The target is UPF0102 protein G01um101424_129, from Bacteria.

Target sequence: MPKVFTSEKQKIGEIGENIAVKFLVKQGFSILDRNYTKKWGEIDIIAEKDNKLYFIEVKSVSRLNLDDVSQETLDQYNPEDNMHPWKLKRLSRTIQTYLLSRNVPEEKEWQFDLLIVFLSLKDKNAKIKVVKDIIL

Starting nanobody, numbered sequentially rather than by an antibody scheme: QVQLQESGGGLVQSGGSLRLSCAASRNISSFYQMGWYRQAPGNQRELVASIFRYDVIFYVDSVKGRFTISRDIAENTVYLQMNSLNPEDTAVYYCKGKLKENGKRYSYWGKGTQVTVSS

Modelled complex:
Amino acid sequence: MPKVFTSEKQKIGEIGENIAVKFLVKQGFSILDRNYTKKWGEIDIIAEKDNKLYFIEVKSVSRLNLDDVSQETLDQYNPEDNMHPWKLKRLSRTIQTYLLSRNVPEEKEWQFDLLIVFLSLKDKNAKIKVVKDIIL
Amino acid sequence: QVQLQESGGGLVQSGGSLRLSCAASRNISSFYQMGWYRQAPGNQRELVASIFRYDVIFYVDSVKGRFTISRDIAENTVYLQMNSLNPEDTAVYYCKGKLKENGKRYSYWGKGTQVTVSS
């Protein structure tokens, strides 16, 4: 869907998502789908590793540089503060739609992860925090 | 150990209604997913309906509009209201619950309750 936002915000989101995909591929994931969209919700990345499905939300956070993004800063960041219950409900619904529509076996393991991409356009670098296995 | 106990099955005429209950030995809020499955003679066990956190609900097409899954945290029970029953709904109905404990995911099944729909 076209976005009405500024081109810089859209660019940051696109860059962050591409960085997340490269990170996942480097970690041995196969990318099955991107931007899986239904009327009620969207999943940014659907991936598989070791016969397990991963539903992944990507959040991009732009900084002038990453010198201020220390390990203490990453540890203090609480991404759940930005994931309201209505978003979690829509994500859960979209995940279940995918599983049913693709006839994914009941015994197939899956999880939902949040990848936070801290990026600097100036320094052309990124740091990633992975919040694993968020129960929806 | 976690135990799930189904009740409310029985014999009913076509077009009738039944309400199944699934009582849990552990606080039902600790399950991230609960659901109803059924198995007719000679068939594999199949999903009927699922309920997730935040009351996200899914039904298979054959029961959509006729069956309603719900839960009551205070009664520690998951329900399946079955309306407009027909003979093809005849099966043993099983409750299933999924929870995560110490980083591991577990699934538990009830023993089942028979539902028979006569023409």
């Amino acid at each position: 869907m076209p976005k009405v936002f500024t081109s810089e915000k859209q660019k940051i989101g696109e860059i962050g998502e591409n960085i997340a995909v490269k990170f996942l591929v480097k970690q041995g994931f196969s990318i099955l789908d991107r931007n899986y969209t239904k009327k009620w919700g969207e999943i940014d990345i659907i991936a598989e590793k070791d016969n397990k499905l991963y539903f992944i939300e990507v959040k991009s956070v732009s900084r002038l540089n990453l010198d201020d993004v220390s390990q203490e800063t990453l540890d203090q960041y609480n991404p759940e503060d930005n994931m309201h219950p209505w978003k979690l409900k829509r994500l859960s619904r979209t995940i279940q739609t995918y599983l049913l529509s693709r006839n994914v076996p009941e015994e197939k393991e899956w999880q939902f992860d949040l990848l936070i991409v801290f990026l600097s356009l100036k320094d052309k670098n990124a740091k990633i925090k992975v919040v694993k296995d968020i129960i929806l | 150990q976690v135990q799930l106990q189904e009740s409310g099955g029985g014999l009913v005429q076509s077009g009738g209604s039944l309400r199944l209950s699934c009582a849990a030995s552990r606080n039902i809020s600790s399950f991230y997913q609960m659901g109803w499955y059924r198995q007719a003679p000679g068939n594999q066990r199949e999903l009927v309906a699922s309920i997730f956190r935040y009351d996200v609900i899914f039904y298979v097409d054959s029961v959509k509009g006729r069956f309603t899954i719900s839960r009551d945290i205070a009664e520690n029970t998951v329900y399946l209201q079955m309306n407009s029953l027909n003979p093809e709904d005849t099966a043993v109905y099983y409750c299933k619950g999924k929870l995560k404990e110490n980083g591991k995911r577990y699934s538990y099944w009830g023993k089942g309750t028979q539902v028979t729909v006569s023409s």

All structures and outcomes described here are predictions from a model, and none has been checked by experiment.

## Variant 1: position 52

The edit F52->R, in the nanobody's CDR2, is strongly favored by the calculation over the starting design. The original phenylalanine rests against target Q96. Arginine instead lies against target W110 and hydrogen bonds to the backbone of L136, the last residue of the target sequence.

A long side chain with hydrogen bond donors at its tip can reach backbone oxygen in a way that phenylalanine cannot, which probably explains the gain. Elsewhere, binder L47 meets target E106, binder F58 loses contact with target R93 and Q96, and binder K96 loses its salt bridge to E106. This variant becomes the working design.

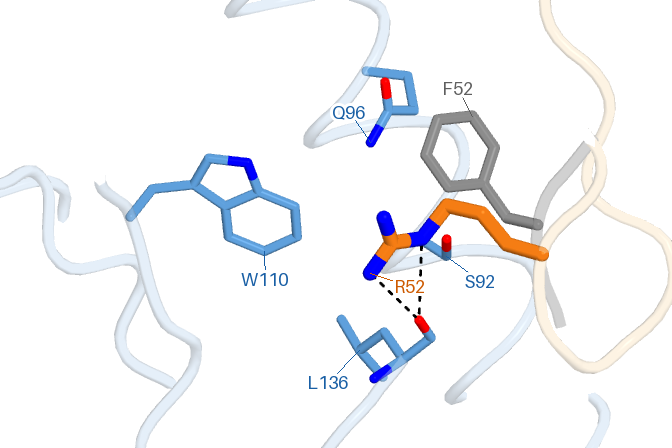
F52->R with target S92, Q96, W110 and L136, showing the old side chain in gray, the new one in orange and target residues in blue. Dashes in these pictures mark polar contacts in a single prediction; a bond that most other predictions lack is treated as absent in the text.

## Variant 2: position 32

With Y32->A in CDR1, predicted affinity decreases sharply. Both tyrosine and alanine touch target I135, but a methyl group can cover much less of an isoleucine than an aromatic ring can. That loss of buried surface is the likely cost. Binder R52 gains contact with target Q96 and binder K98 forms a salt bridge to target E106, without making up the difference. Y32 stays.

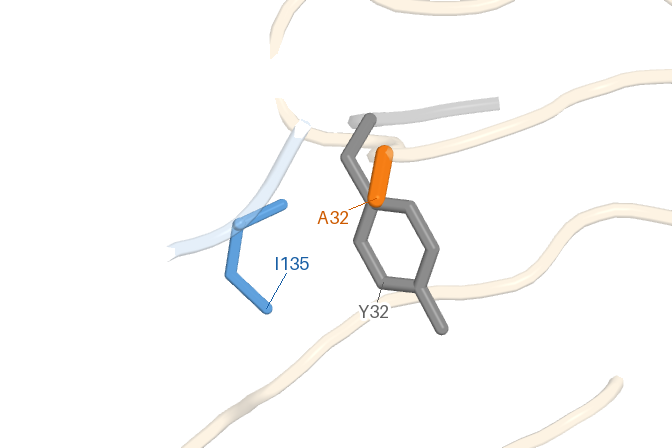
Y32->A next to target I135.

## Variant 3: position 58

F58->T, in CDR2, is superior to the working design by the score. The phenylalanine packs against target L100, whereas threonine only grazes L100 and Q96. Binder R52 now settles against target Q96, and binder L47 gives up its contact with target E106.

Less contact at the edited position thus goes with a better result. One possible reading is that the smaller side chain lets R52 sit more comfortably against the target helix, although the contacts do not establish this. T58 is carried forward.

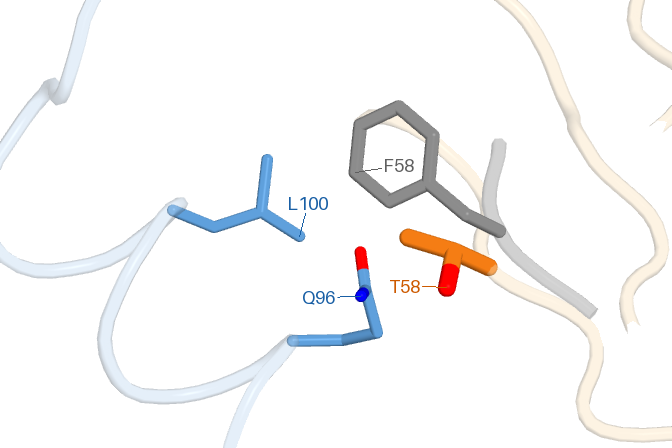
F58->T with target Q96 and L100.

## Variant 4: position 32

Y32->F leaves predicted affinity essentially unchanged. Phenylalanine sits against target I135 just as tyrosine does. Taken with the alanine result, this suggests that the ring does the useful work and the hydroxyl adds little. The working design keeps Y32.

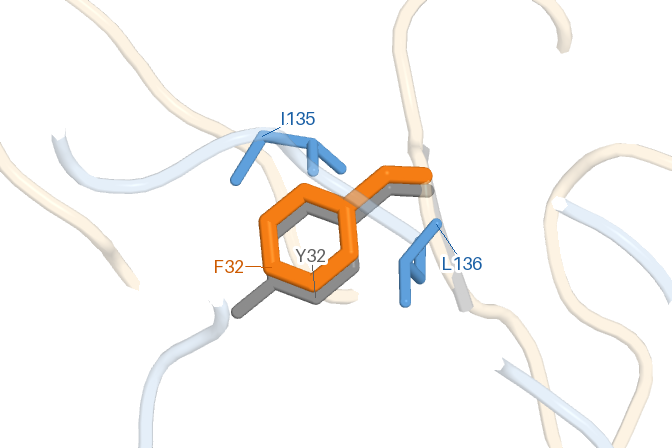
Y32->F near target I135 and L136.

## Variant 5: position 55

D55->L, in CDR2, makes the nanobody less likely to bind, by the model. The aspartate has only a marginal contact with target K89, and leucine finds no consistent partner on the target.

So small a change in contacts does not explain much. Aspartate may benefit from the nearby positive charge of K89 or help shape the CDR2 turn, while leucine may just leave a greasy group exposed to water. D55 is retained.

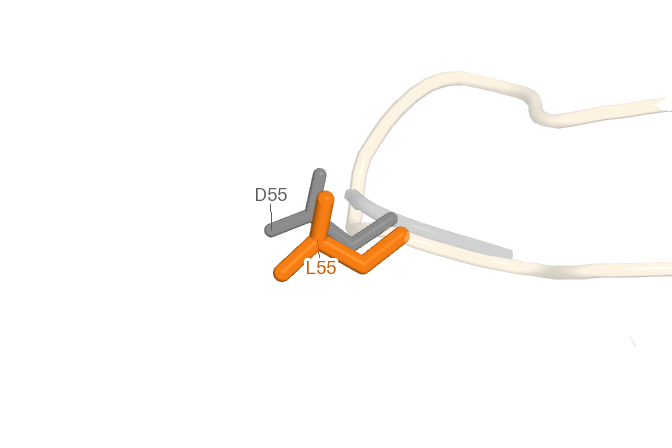
D55->L, with no target residue close enough to be drawn.

## Variant 6: positions 33 and 100

Q33->Y in CDR1 and K100->Y in CDR3 are made together, and predicted affinity increases. Binder Q33 has no lasting contact with the target, and its replacement just brushes target E106. Binder K100 forms a salt bridge with target D133 and packs against I135; tyrosine gives up the salt bridge and keeps the packing. Binder R52 also adds side-chain packing against target L136.

The D133 salt bridge from position 100 therefore looks dispensable, perhaps because binder R105 also pairs with that aspartate. Neither edit is made alone here, so the gain belongs to the pair. Both enter the working design.

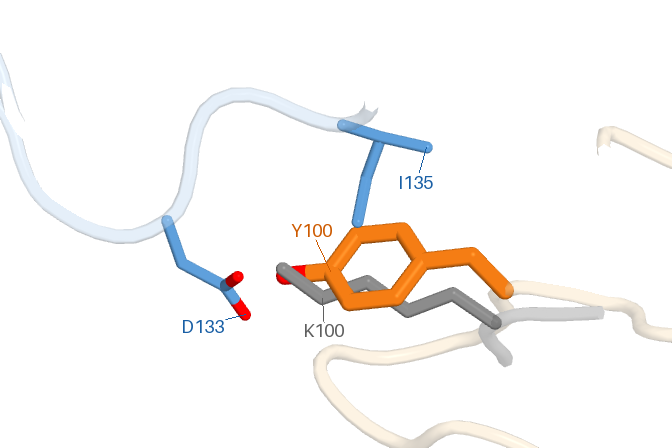
K100->Y with target D133 and I135.

## Variant 7: positions 32 and 58

The combination of Y32->L and T58->K is far inferior by the score. Leucine hardly reaches target I135, against which the tyrosine packs. Lysine makes more contact than threonine, hydrogen bonding to target Q96 and lying against L100. Meanwhile, binder R52 loses both its hydrogen bond and its packing with target L136.

Weaker coverage of I135 fits the earlier alanine result, and a long, positive side chain at 58 might also disturb R52. The two effects cannot be separated, and neither edit is kept.

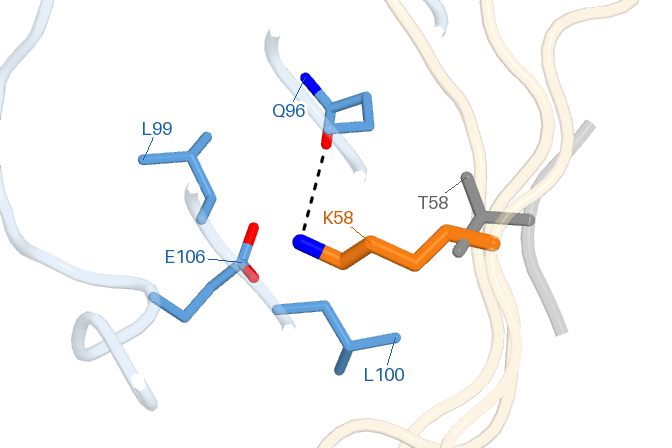
T58->K among target Q96, L99, L100 and E106.

## Variant 8: positions 33 and 52

Pairing Y33->W with R52->K is heavily disfavored by the calculation. In the working design, binder Y33 lightly touches target E106, while R52 packs against target Q96 and L136 and hydrogen bonds to the L136 backbone. The model cannot place the edited nanobody reliably, so there are no new contacts to interpret.

Lysine keeps the charge but lacks arginine's flat, multi-donor tip, and tryptophan may be too bulky at 33. Either could be responsible. Y33 and R52 remain.

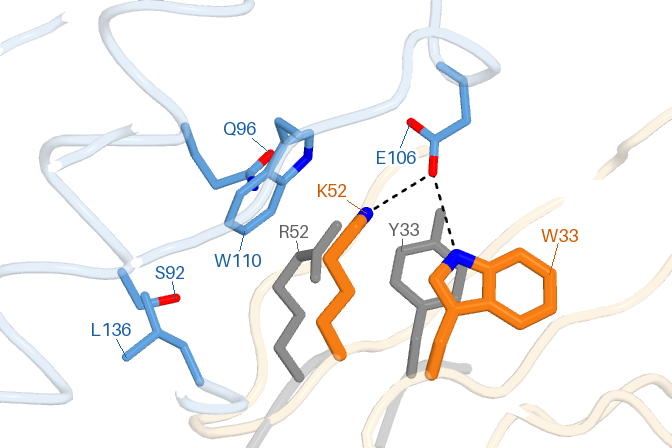
R52->K and Y33->W with target S92, Q96, E106, W110 and L136.

## Variant 9: position 102

N102->G, in CDR3, is neither favored nor disfavored by the calculation. Neither asparagine nor glycine holds a contact with the target, so this part of the loop seems to lie outside the interface and to tolerate the extra flexibility. The working design keeps N102.

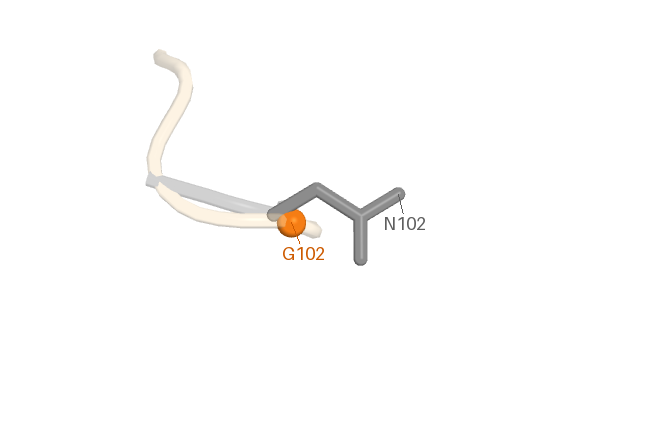
N102->G, which has no target residue near enough to show.

## Variant 10: position 56

Predicted affinity decreases with V56->T in CDR2. Valine nestles against K89, S92 and R93 on a target helix. Threonine keeps the contacts with S92 and R93 and adds a hydrogen bond to S92, but loses K89. Binder R52 and R53 both stop packing against target L136, and R53 loses its hydrogen bond to the backbone of target I135, while binder Y54 picks up L136.

Threonine is nearly the same shape as valine, so polarity is the likely problem. Lysine and arginine have long hydrocarbon stems that suit a nonpolar partner, and swapping a methyl for a hydroxyl seems to shift how the whole loop sits. V56 stays.

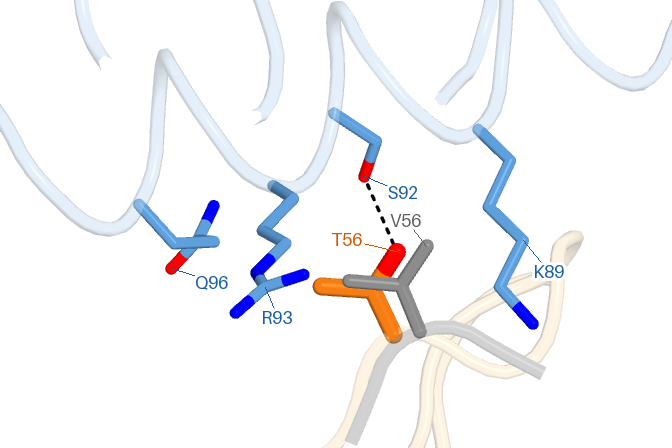
V56->T against target K89, S92, R93 and Q96.

## Variant 11: positions 96 and 100

With the CDR3 edits K96->N and Y100->W, the nanobody is less likely to bind, by the model. Binder K96, which in the working design again forms a salt bridge with target E106, gives way to a shorter, neutral residue with no stable target contact. Tryptophan at 100 packs against target I135 as tyrosine does.

The missing salt bridge is the more visible change and a plausible cause, but a cost from the larger ring cannot be excluded. Both edits are dropped.

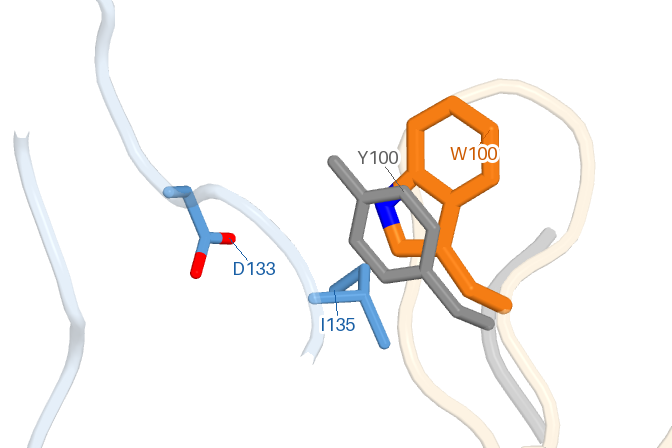
Y100->W with target D133 and I135.

## Variant 12: position 54

Y54->G, in CDR2, is much inferior to the working design by the score. Tyrosine spreads across P85, L88 and K89 of the target helix, while glycine offers only a backbone hydrogen bond to K89. Removing the side chain uncovers a largely hydrophobic patch and may also loosen the loop, and the hydrogen bond appears to be a poor substitute. Y54 is retained.

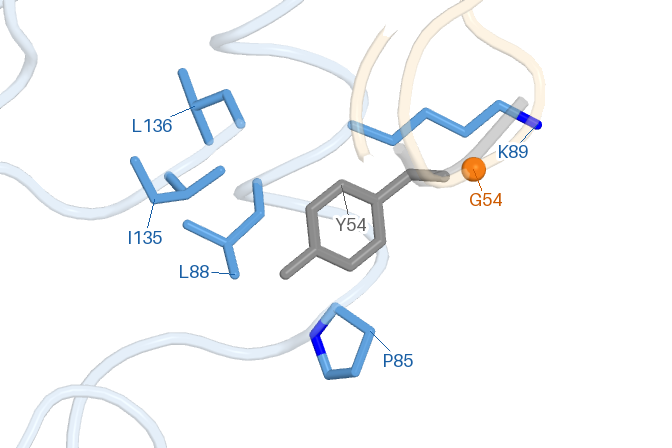
Y54->G with target P85, L88, K89, I135 and L136.

## Variant 13: positions 52 and 56

When R52->Y is combined with V56->S, predicted affinity decreases steeply. Tyrosine at 52 packs against target S92 and L136 and hydrogen bonds to Q96, but arginine's bond to the L136 backbone is gone. Serine, replacing the valine that packs on target K89, S92 and R93, still touches K89 and hydrogen bonds to S92 and to the backbones of K89 and R93. Binder R53 gains a hydrogen bond to the L136 backbone, and binder T58 presses against target Q96.

New hydrogen bonds need not help, since polar groups must shed water to form them. The result agrees with the earlier preferences for arginine at 52 and a nonpolar residue at 56, though it cannot apportion the loss. The working design is unchanged.

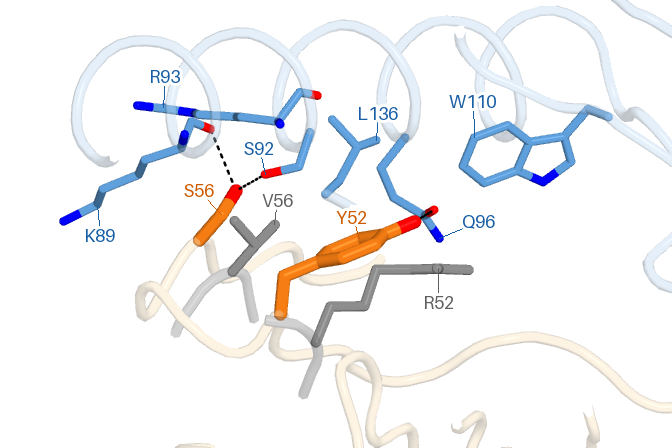
R52->Y and V56->S with target K89, S92, R93, Q96, W110 and L136.

## Variant 14: position 56

V56->F is strongly disfavored by the calculation. Phenylalanine keeps valine's contacts with target S92 and R93 but not the one with K89. Binder R52 loses its packing and hydrogen bond with target L136, and binder R53 no longer packs against target I135.

Being hydrophobic is evidently not enough here. The ring is probably too large for the space against the helix and pushes CDR2 away from the end of the target chain. Valine stays.

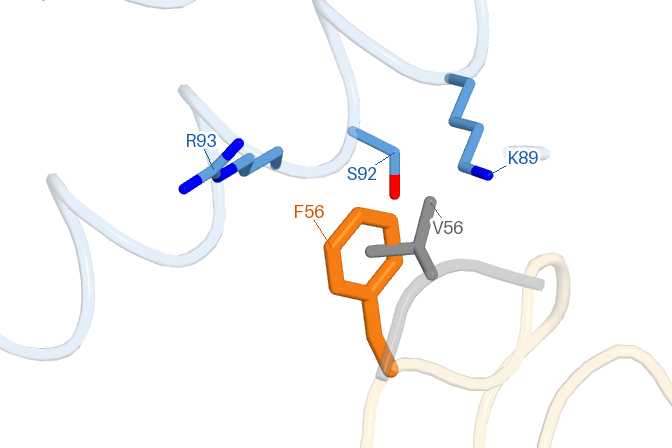
V56->F against target K89, S92 and R93.

## Variant 15: position 56

By the model, V56->E makes the nanobody far less likely to bind. Glutamate touches target S92 and R93, loses valine's contact with K89, and forms no salt bridge with either basic residue. Binder R53 loses its hold on target I135 and L136. Binder Y54 gains contact with L136, and the backbone of binder D55 hydrogen bonds to K89.

Nearby positive charges do not guarantee a good site for an acid. This spot seems to call for compact, nonpolar packing, and the longer, charged side chain appears to unsettle its neighbors. V56 is kept.

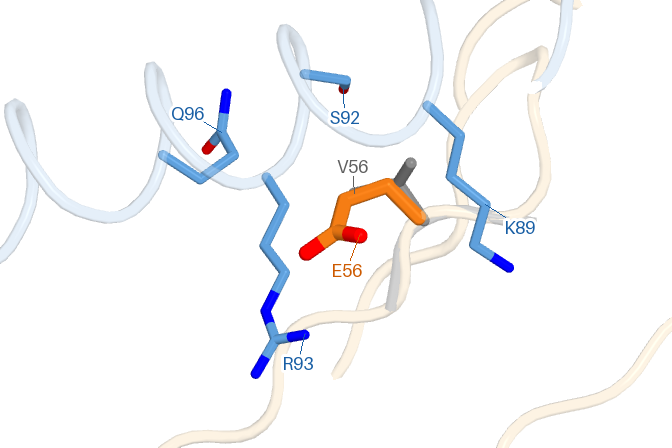
V56->E with target K89, S92, R93 and Q96.

## Variant 16: position 54

Y54->L is about level with the working design by the score. Leucine preserves the packing against target L88 and K89, loses P85, and adds a backbone hydrogen bond to K89. Glycine makes that same bond, so the difference between the two replacements probably lies in leucine's hydrophobic bulk. An aromatic ring does not appear necessary, but the working design keeps Y54.

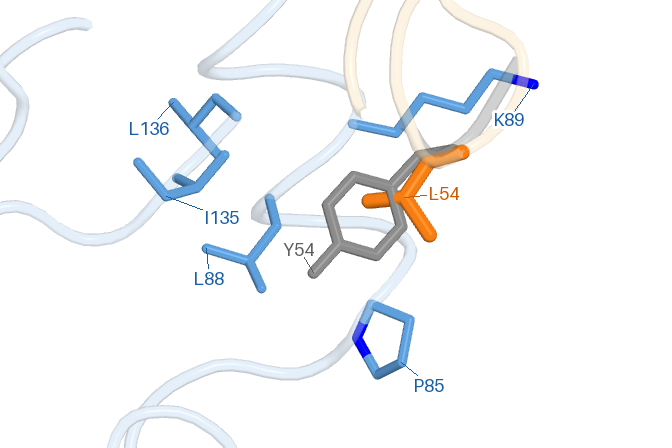
Y54->L with target P85, L88, K89, I135 and L136.

## Variant 17: position 100

Predicted affinity holds roughly steady with Y100->N. Asparagine touches target I135 as tyrosine does, and binder R105 now packs against I135 too, possibly making up for the smaller side chain. Position 100 therefore seems not to need a ring, which is a further reason not to credit tyrosine alone for the gain in variant 6. Y100 remains.

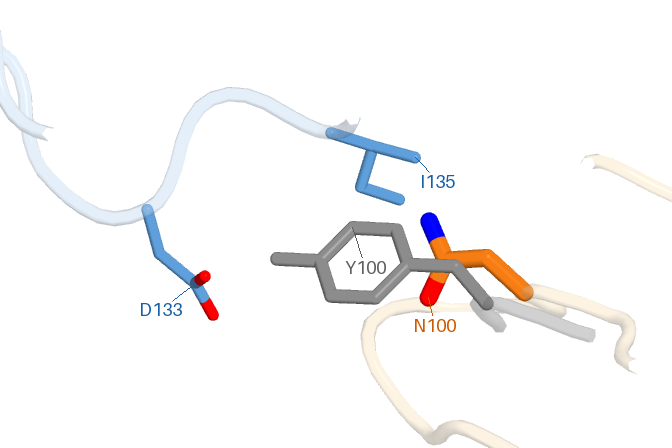
Y100->N with target D133 and I135.

## Variant 18: position 52

R52->S is far inferior by the score. Arginine packs against target Q96 and L136 and hydrogen bonds to the L136 backbone; with serine, the model finds no trustworthy arrangement of the complex. Serine is presumably too short to span those residues. Because this edit is made alone, it supports a central role for R52 more directly than the paired edits do. R52 is retained.

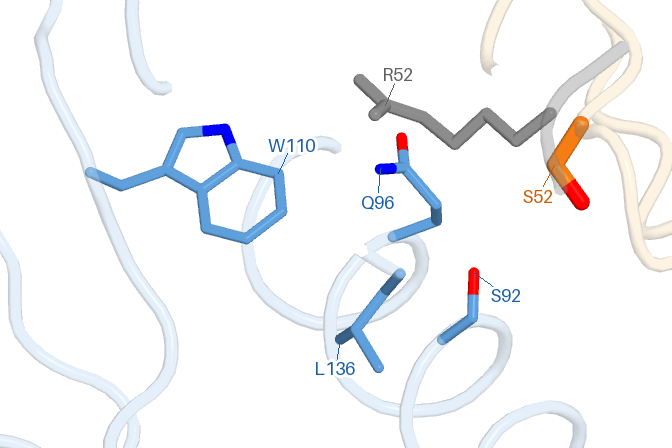
R52->S with target S92, Q96, W110 and L136.

## What this target wants from a binder

The best design overall is variant 6, carrying Q33->Y, F52->R, F58->T and K100->Y. It is far superior to the starting nanobody by the score, and its interface is predicted with confidence.

Final sequence: QVQLQESGGGLVQSGGSLRLSCAASRNISSFYYMGWYRQAPGNQRELVASIRRYDVITYVDSVKGRFTISRDIAENTVYLQMNSLNPEDTAVYYCKGKLYENGKRYSYWGKGTQVTVSS

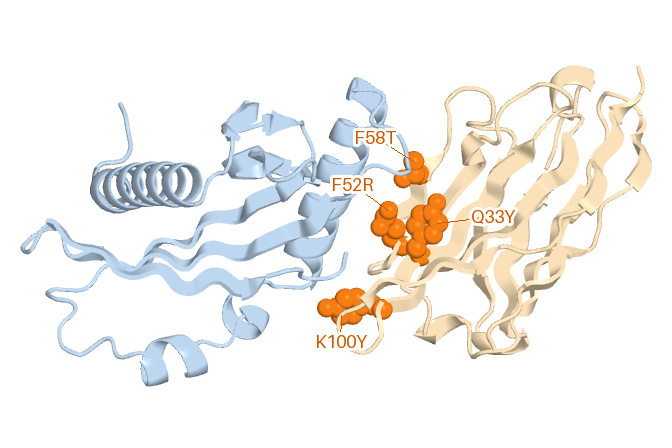
The whole final complex, with the target in pale blue, the binder in pale orange and the side chains that differ from the start as orange spheres.

The predictions favor a CDR2 that links the target helix around residues 85 to 96 with the end of the chain at I135 and L136. Binder position 52 does best as arginine, spanning target Q96 and L136 and bonding to the L136 backbone, with binder R53 holding I135 and L136 alongside it. Position 54 needs hydrophobic bulk against target L88 and K89, and either tyrosine or leucine serves. Position 56 prefers small, nonpolar valine against target K89, S92 and R93. Threonine is favored over phenylalanine at 58, and aspartate over leucine at 55.

Outside CDR2, the predictions favor an aromatic ring at binder position 32 over target I135. Binder Y37 and K96 engage target E106, and binder R105 pairs with target D133, though none of these three is edited alone. Positions 100 and 102 tolerate some change.

The edits to avoid, by the model, are those that shrink position 32, strip the side chain from 54, replace R52, or put a polar, charged or bulky residue at 56. Extra hydrogen bonds are a poor trade when they come with lost packing or a weaker hold on target I135 and L136.